A loop phenylalanine sits at the heart of this site on the Bertelyvirus tape measure protein, with glutamates nearby and side chains from every CDR of the starting nanobody gathered around it.

Target: MLSRQTRTQHIVLVTVDPAKFTPEFMEEFRAHFFDYETIEEHIEHLGSLYGRGVIEGFPHEFIEGYGVAKEMGISFKTLVEQTELLYDYEEVEIRP

Starting nanobody: QVQLQESGGGLVQAGGSLRLSCAASGRTDSIYVIGWFRQAPGKEREFVAAVRWDTGFTYNADSVKGRFTISRDNAKNTVSLQMNSLKPEDTAVYYCAAIDKASRRLSYFDYWGQGTQVTVSS

In silico complex, binder last:
Amino acid sequence: MLSRQTRTQHIVLVTVDPAKFTPEFMEEFRAHFFDYETIEEHIEHLGSLYGRGVIEGFPHEFIEGYGVAKEMGISFKTLVEQTELLYDYEEVEIRP
Amino acid sequence: QVQLQESGGGLVQAGGSLRLSCAASGRTDSIYVIGWFRQAPGKEREFVAAVRWDTGFTYNADSVKGRFTISRDNAKNTVSLQMNSLKPEDTAVYYCAAIDKASRRLSYFDYWGQGTQVTVSS
Repeated sequence: MLSRQTRTQHIVLVTVDPAKFTPEFMEEFRAHFFDYETIEEHIEHLGSLYGRGVIEGFPHEFIEGYGVAKEMGISFKTLVEQTELLYDYEEVEIRP
Repeated sequence: QVQLQESGGGLVQAGGSLRLSCAASGRTDSIYVIGWFRQAPGKEREFVAAVRWDTGFTYNADSVKGRFTISRDNAKNTVSLQMNSLKPEDTAVYYCAAIDKASRRLSYFDYWGQGTQVTVSS
């Protein structure tokens, strides 16, 4: 049997309109979804959803907790998506 | 399957109020999110408001924040849209729409009503 590891990297640009992330929105999101204190935590969350393919990133897409992306001032862009072959002798997975 | 039927549309003067209702029937336990879109002649259909069926979490478009309030009544399988401070630009056909829990990405509205006309006169 032949086994090989691969690594896929995504670098994504998440754009948000900070005026849409009002104190009321932030508090309501914490009450119903995740305990995020900053807009940057939301950006990280959105980037993870987009990069993992959980959301497609279309302007009219409905995103749980945020509503329609365009209405919430949220947009996405893939900057890098690439996969490389890893050899067993060089590197094992290191998670951040 | 879920069936949606809107009611409460009509003619109202600017500054007035109107309450739309959407009755859900069929497999209503499969509803994830339910809400309202609208479409004026010659314009794209736009999102108005929605509510998460099980939690009551609400979503509102900026154009209607502070003027429109969405509410649900799960015992009656209805969702309502209270529209206050109406403007001529709110004139449109209003559609009730819902996302099914079984939807692949929970991002697409699977069920749509027939629409109800709202006309706001100056």

All structures and outcomes here are computed predictions, untested at the bench. Numbering is sequential along each chain rather than by antibody convention, and the parent sequence is the best design so far.

## F57K

Once F57K is introduced, predicted binding weakens. Phe57, in CDR2, rests against the target's helical Glu28, His32 and Phe33. The lysine variant has no reliable pose; a flexible, charged chain probably substitutes poorly for a flat ring.

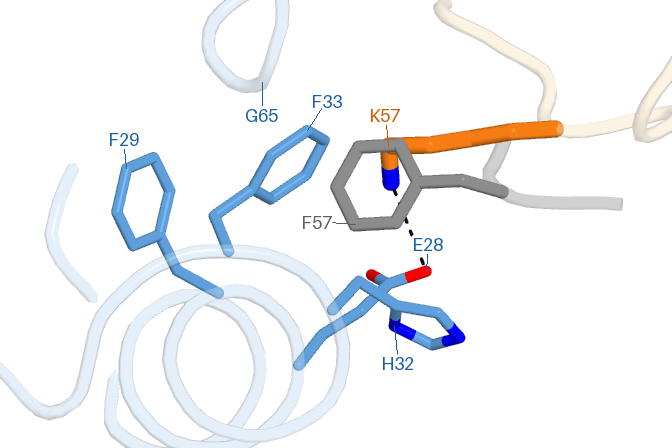
F57K, with the old side chain gray, the new one orange, and target residues including Glu28, His32 and Phe33 blue. These views use one predicted model apiece and draw its polar contacts as dashes; the text goes by what most predictions agree on, which may be fewer bonds.

## F57N

In silico, the F57N variant's affinity declines relative to the parent sequence. Again the complex cannot be placed with confidence. Asparagine is neutral, so losing the ring's broad surface is the likelier common cause.

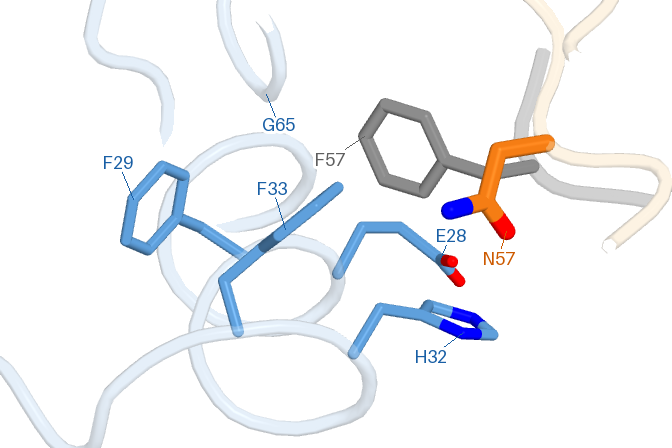
F57N beside target Glu28, His32 and Phe33.

## Y32R

As a variant of the parent sequence, Y32R is a stronger predicted binder, and it is carried forward. In CDR1, tyrosine's hydrogen bond to target Glu64 gives way to a salt bridge and packing, a natural fit for an acidic loop. Binder Val33 also moves its contact from target Phe62 to Glu64.

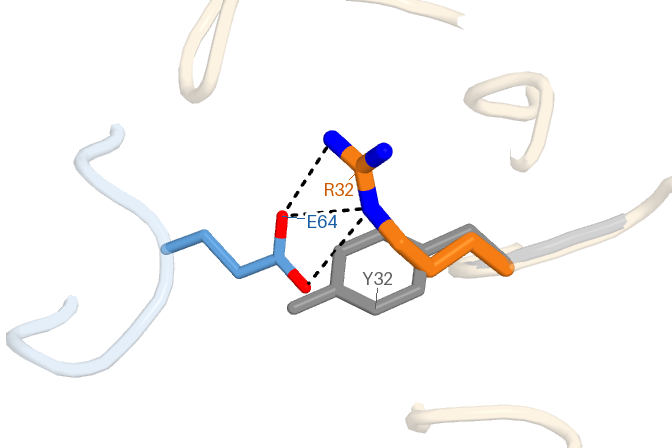
Y32R beside target Glu64, with the old binder superposed on the new pose.

## R32Y/R104W

With R32Y/R104W in place, modelled binding is weaker. The salt bridge to target Glu64 reverts to a hydrogen bond and the pose shifts. In CDR3, Arg104 only grazes target Val54, as tryptophan does Glu56, so the reversion is the likelier cause.

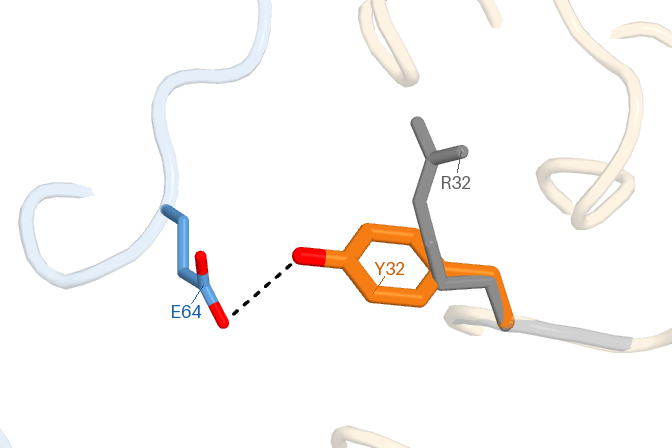
R32Y beside target Glu64, with the old binder superposed on the new pose.

## T55L/R104I

The computed affinity of T55L/R104I falls below the parent's. Leucine, like threonine at this CDR2 position, lies against target His32, while binder position 104 still just brushes target Val54. The contacts do not explain the loss.

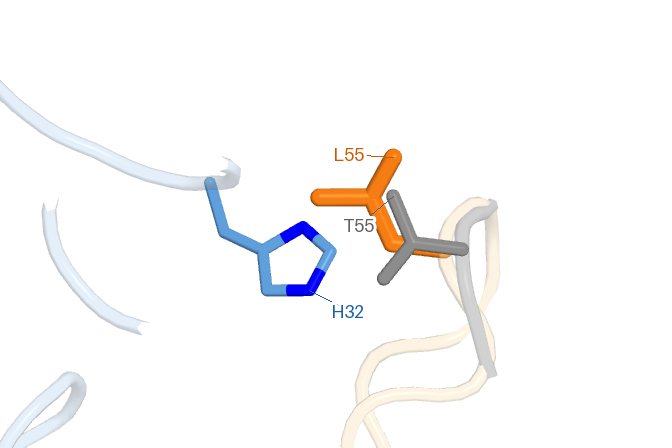
T55L beside target His32.

## R105V

R105V is expected to be a weaker binder than its parent. Arg105, in CDR3, pairs with target Glu56 and hydrogen-bonds to the Gly53 backbone. Short, nonpolar valine can do neither and scarcely reaches target Val54. Binder Arg52 and Leu106 also lose their hold on target Glu64.

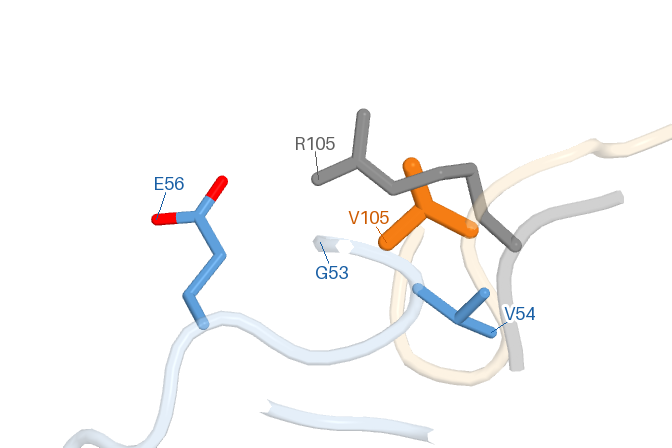
R105V near target Gly53, Val54 and Glu56.

## Y59M/S107R

Once Y59M/S107R is introduced, predicted binding becomes far weaker, with no dependable pose. In the parent, CDR2's Tyr59 lies along target Phe62, Glu64, Gly65 and Gly67, hydrogen-bonding to the Gly65 backbone, while CDR3's Ser107 hydrogen-bonds to target Glu61. Both hydroxyls go at once, so the cost cannot be apportioned.

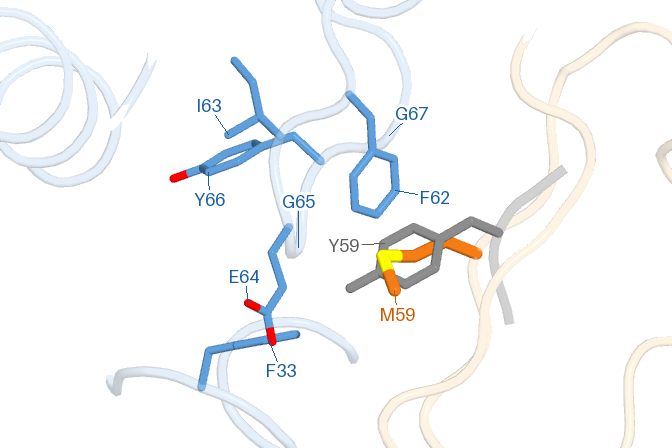
Y59M against target Phe33 and the loop from Phe62 to Gly67.

## S107M

In silico, affinity drops sharply with S107M, and no trustworthy pose emerges. Serine fits against target Glu61; methionine cannot donate the same hydrogen bond and may be too bulky.

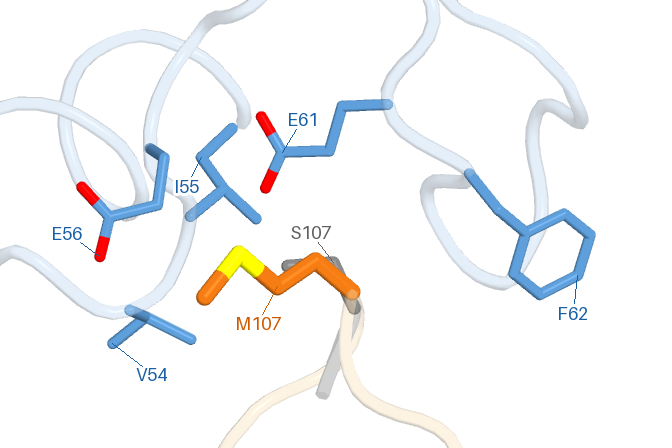
S107M near target Glu56, Glu61 and Phe62.

## R32L

R32L is predicted to bind about as well as the parent sequence, which is retained. Leucine touches target Glu64 without a salt bridge. Binder Leu106 loses Glu64, but Arg52 and Ile99 gain packing with target Phe33 and Phe62, respectively. Packing can apparently make up for the charge.

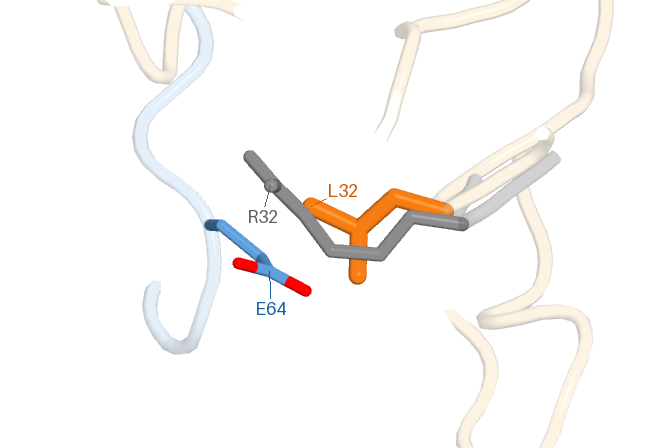
R32L beside target Glu64.

## R32E/R104K

Introducing R32E/R104K weakens modelled binding. The new glutamate puts its negative charge close to target Glu64, and binder Leu106 again lets go of that residue. Lys104 remains peripheral, so repulsion is a plausible explanation, though neither replacement is tested alone.

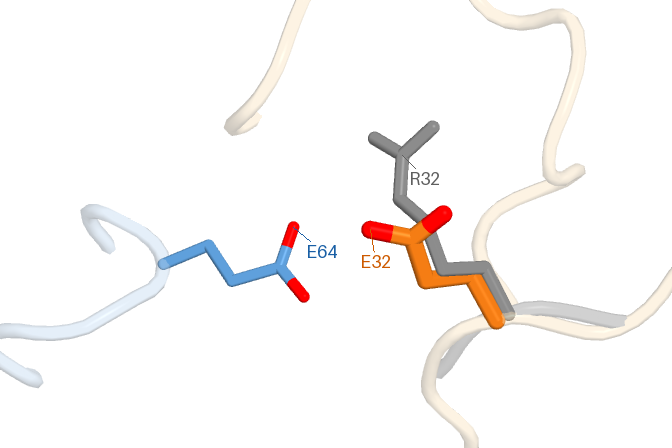
R32E beside target Glu64.

## R32Y/T55S

The R32Y/T55S variant's computed affinity falls steeply, and its pose is uncertain. It gives up the arginine that pairs with target Glu64 and trims a methyl group from the side chain touching target His32. Tyrosine is already disfavored, and serine may compound the loss.

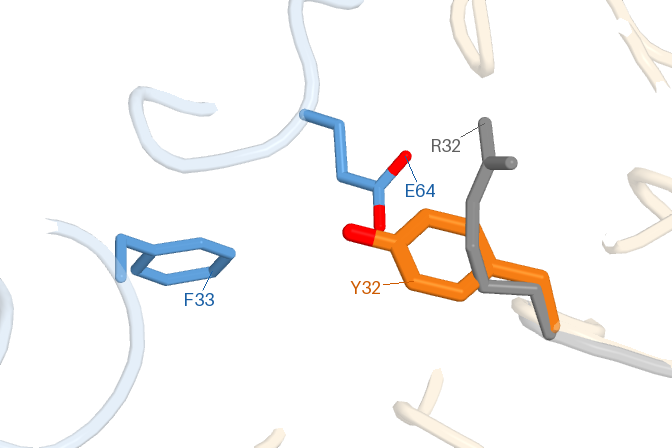
R32Y near target Phe33 and Glu64, with the variant superposed on the earlier design's pose.

## R105H/S107F

As a variant of the parent sequence, R105H/S107F is a far weaker predicted binder. Rings replace the arginine that holds target Gly53 and Glu56 and the serine that holds Glu61. There is no credible pose to inspect, but S107M makes bulk at binder position 107 the main suspect.

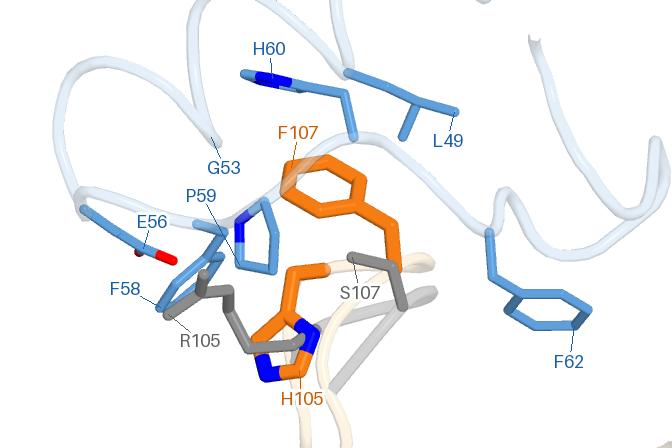
R105H/S107F near target Gly53, Glu56 and Phe62.

## F57Y/L106Y

Once F57Y/L106Y is introduced, the nanobody is predicted to bind more tightly, and both replacements are kept. Tyr57 preserves the ring against target Glu28, His32 and Phe33. In CDR3, Tyr106 retains leucine's packing with target Leu49, Val54 and Glu64 and its main-chain hydrogen bond to Glu64, adding another to Val54. Binder Arg52 trades its Glu64 salt bridge for a hydrogen bond to the target's His32 backbone. Better backbone pairing may help, but neither replacement can be credited alone.

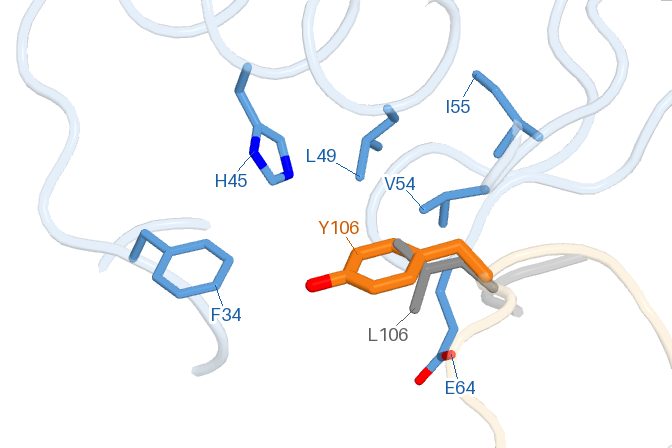
L106Y among target His45, Leu49, Val54 and Glu64.

## R32W/Y57F

In silico, R32W/Y57F has much lower affinity than the new parent. Tryptophan lies against target Phe62 and Glu64 without a salt bridge, the pose shifts, and binder Arg52 loses its bond to target His32. Binder Phe57 keeps the same helix contacts, which points to the bulky indole without proving it responsible.

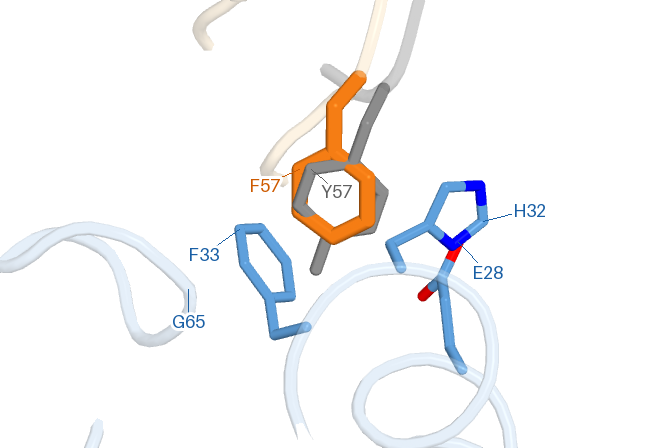
Y57F beside target Glu28, His32 and Phe33.

## R32H

R32H makes a weaker predicted binder than the parent sequence. Histidine touches and hydrogen-bonds to target Glu64, but the salt bridge goes, as does binder Val33's contact there. Since leucine is tolerated, rings may simply fit less well than flexible chains.

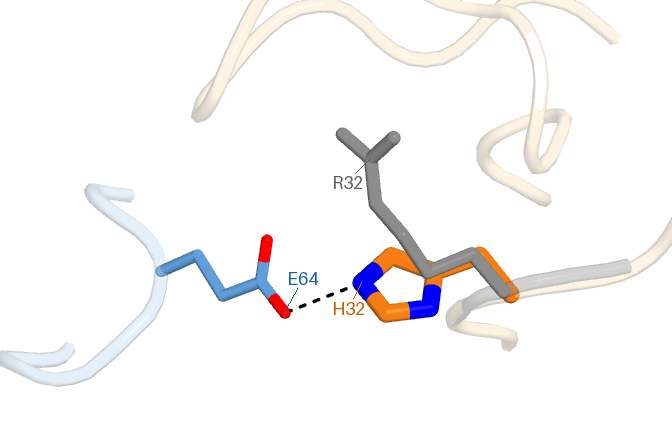
R32H beside target Glu64.

## V33L

With V33L introduced, modelled binding is about the same, and the parent stays. This CDR1 side chain switches from target Glu64 to Phe62, while binder Tyr106 loses packing with target Val54, apparently an even exchange.

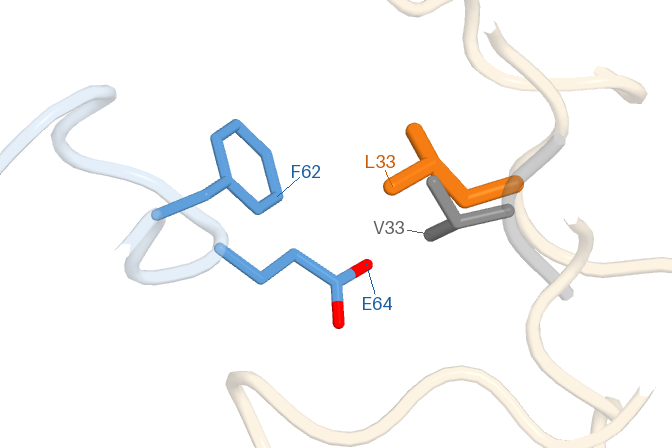
V33L near target Phe62 and Glu64.

## R105H

The R105H variant's computed affinity improves, and it becomes the parent sequence. Histidine gives up the salt bridge to target Glu56, instead settling against Val54 and hydrogen-bonding to its backbone, although binder Tyr106 loses its packing there. Close packing plus a polar bond, which valine cannot offer, seems to outweigh the ion pair.

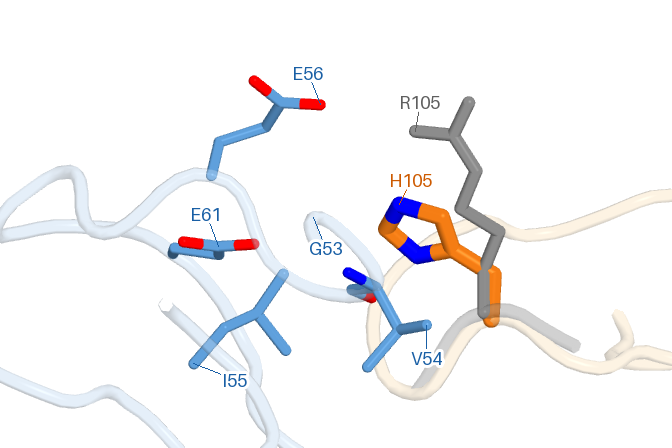
R105H near target Gly53, Val54 and Glu56.

## S107F

As a variant of this parent, S107F is expected to be a far weaker binder. Phenylalanine spreads over target Val54, Ile55, Glu56 and Glu61 but forfeits serine's hydrogen bond to Glu61. Binder Arg52 also returns from target His32 to Glu64. Extra nonpolar surface appears a poor trade beside these carboxylates.

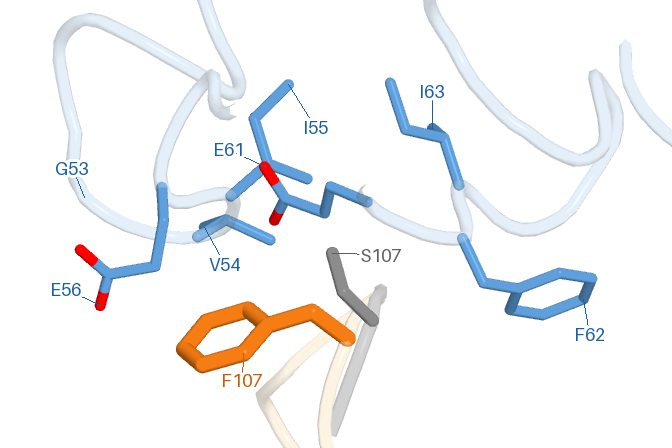
S107F among target Val54, Ile55, Glu56 and Glu61.

## What the target wants

The best design carries Y32R/F57Y/R105H/L106Y. It is predicted to bind far better than the start, with moderate confidence in the modelled interface.

Final nanobody: QVQLQESGGGLVQAGGSLRLSCAASGRTDSIRVIGWFRQAPGKEREFVAAVRWDTGYTYNADSVKGRFTISRDNAKNTVSLQMNSLKPEDTAVYYCAAIDKASRHYSYFDYWGQGTQVTVSS

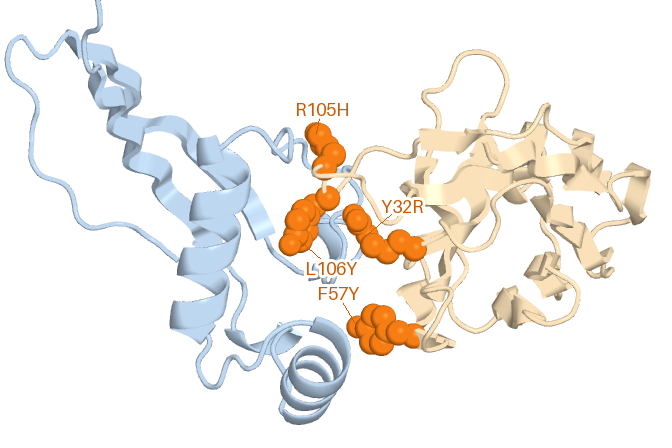
The final complex, with the target pale blue, the binder pale orange and side chains that differ from the start as orange spheres.

The predictions favor a nanobody that grips the target loop around Phe62 and Glu64. At binder position 32 they prefer arginine, with leucine comparable where tried, while position 33 accepts valine or leucine. Binder Phe47, Tyr59 and Phe109 surround target Phe62, though none is tested alone. Against the neighboring helix, binder position 57 does best with an aromatic ring.

In CDR3, they favor histidine at 105 for its bond to the target backbone, tyrosine at 106 in combination with Tyr57, and a small hydrogen-bonding serine at 107. They argue against rings, and probably negative charge, at binder position 32, against lysine or asparagine at 57, valine at 105 and, most strongly, bulk at 107.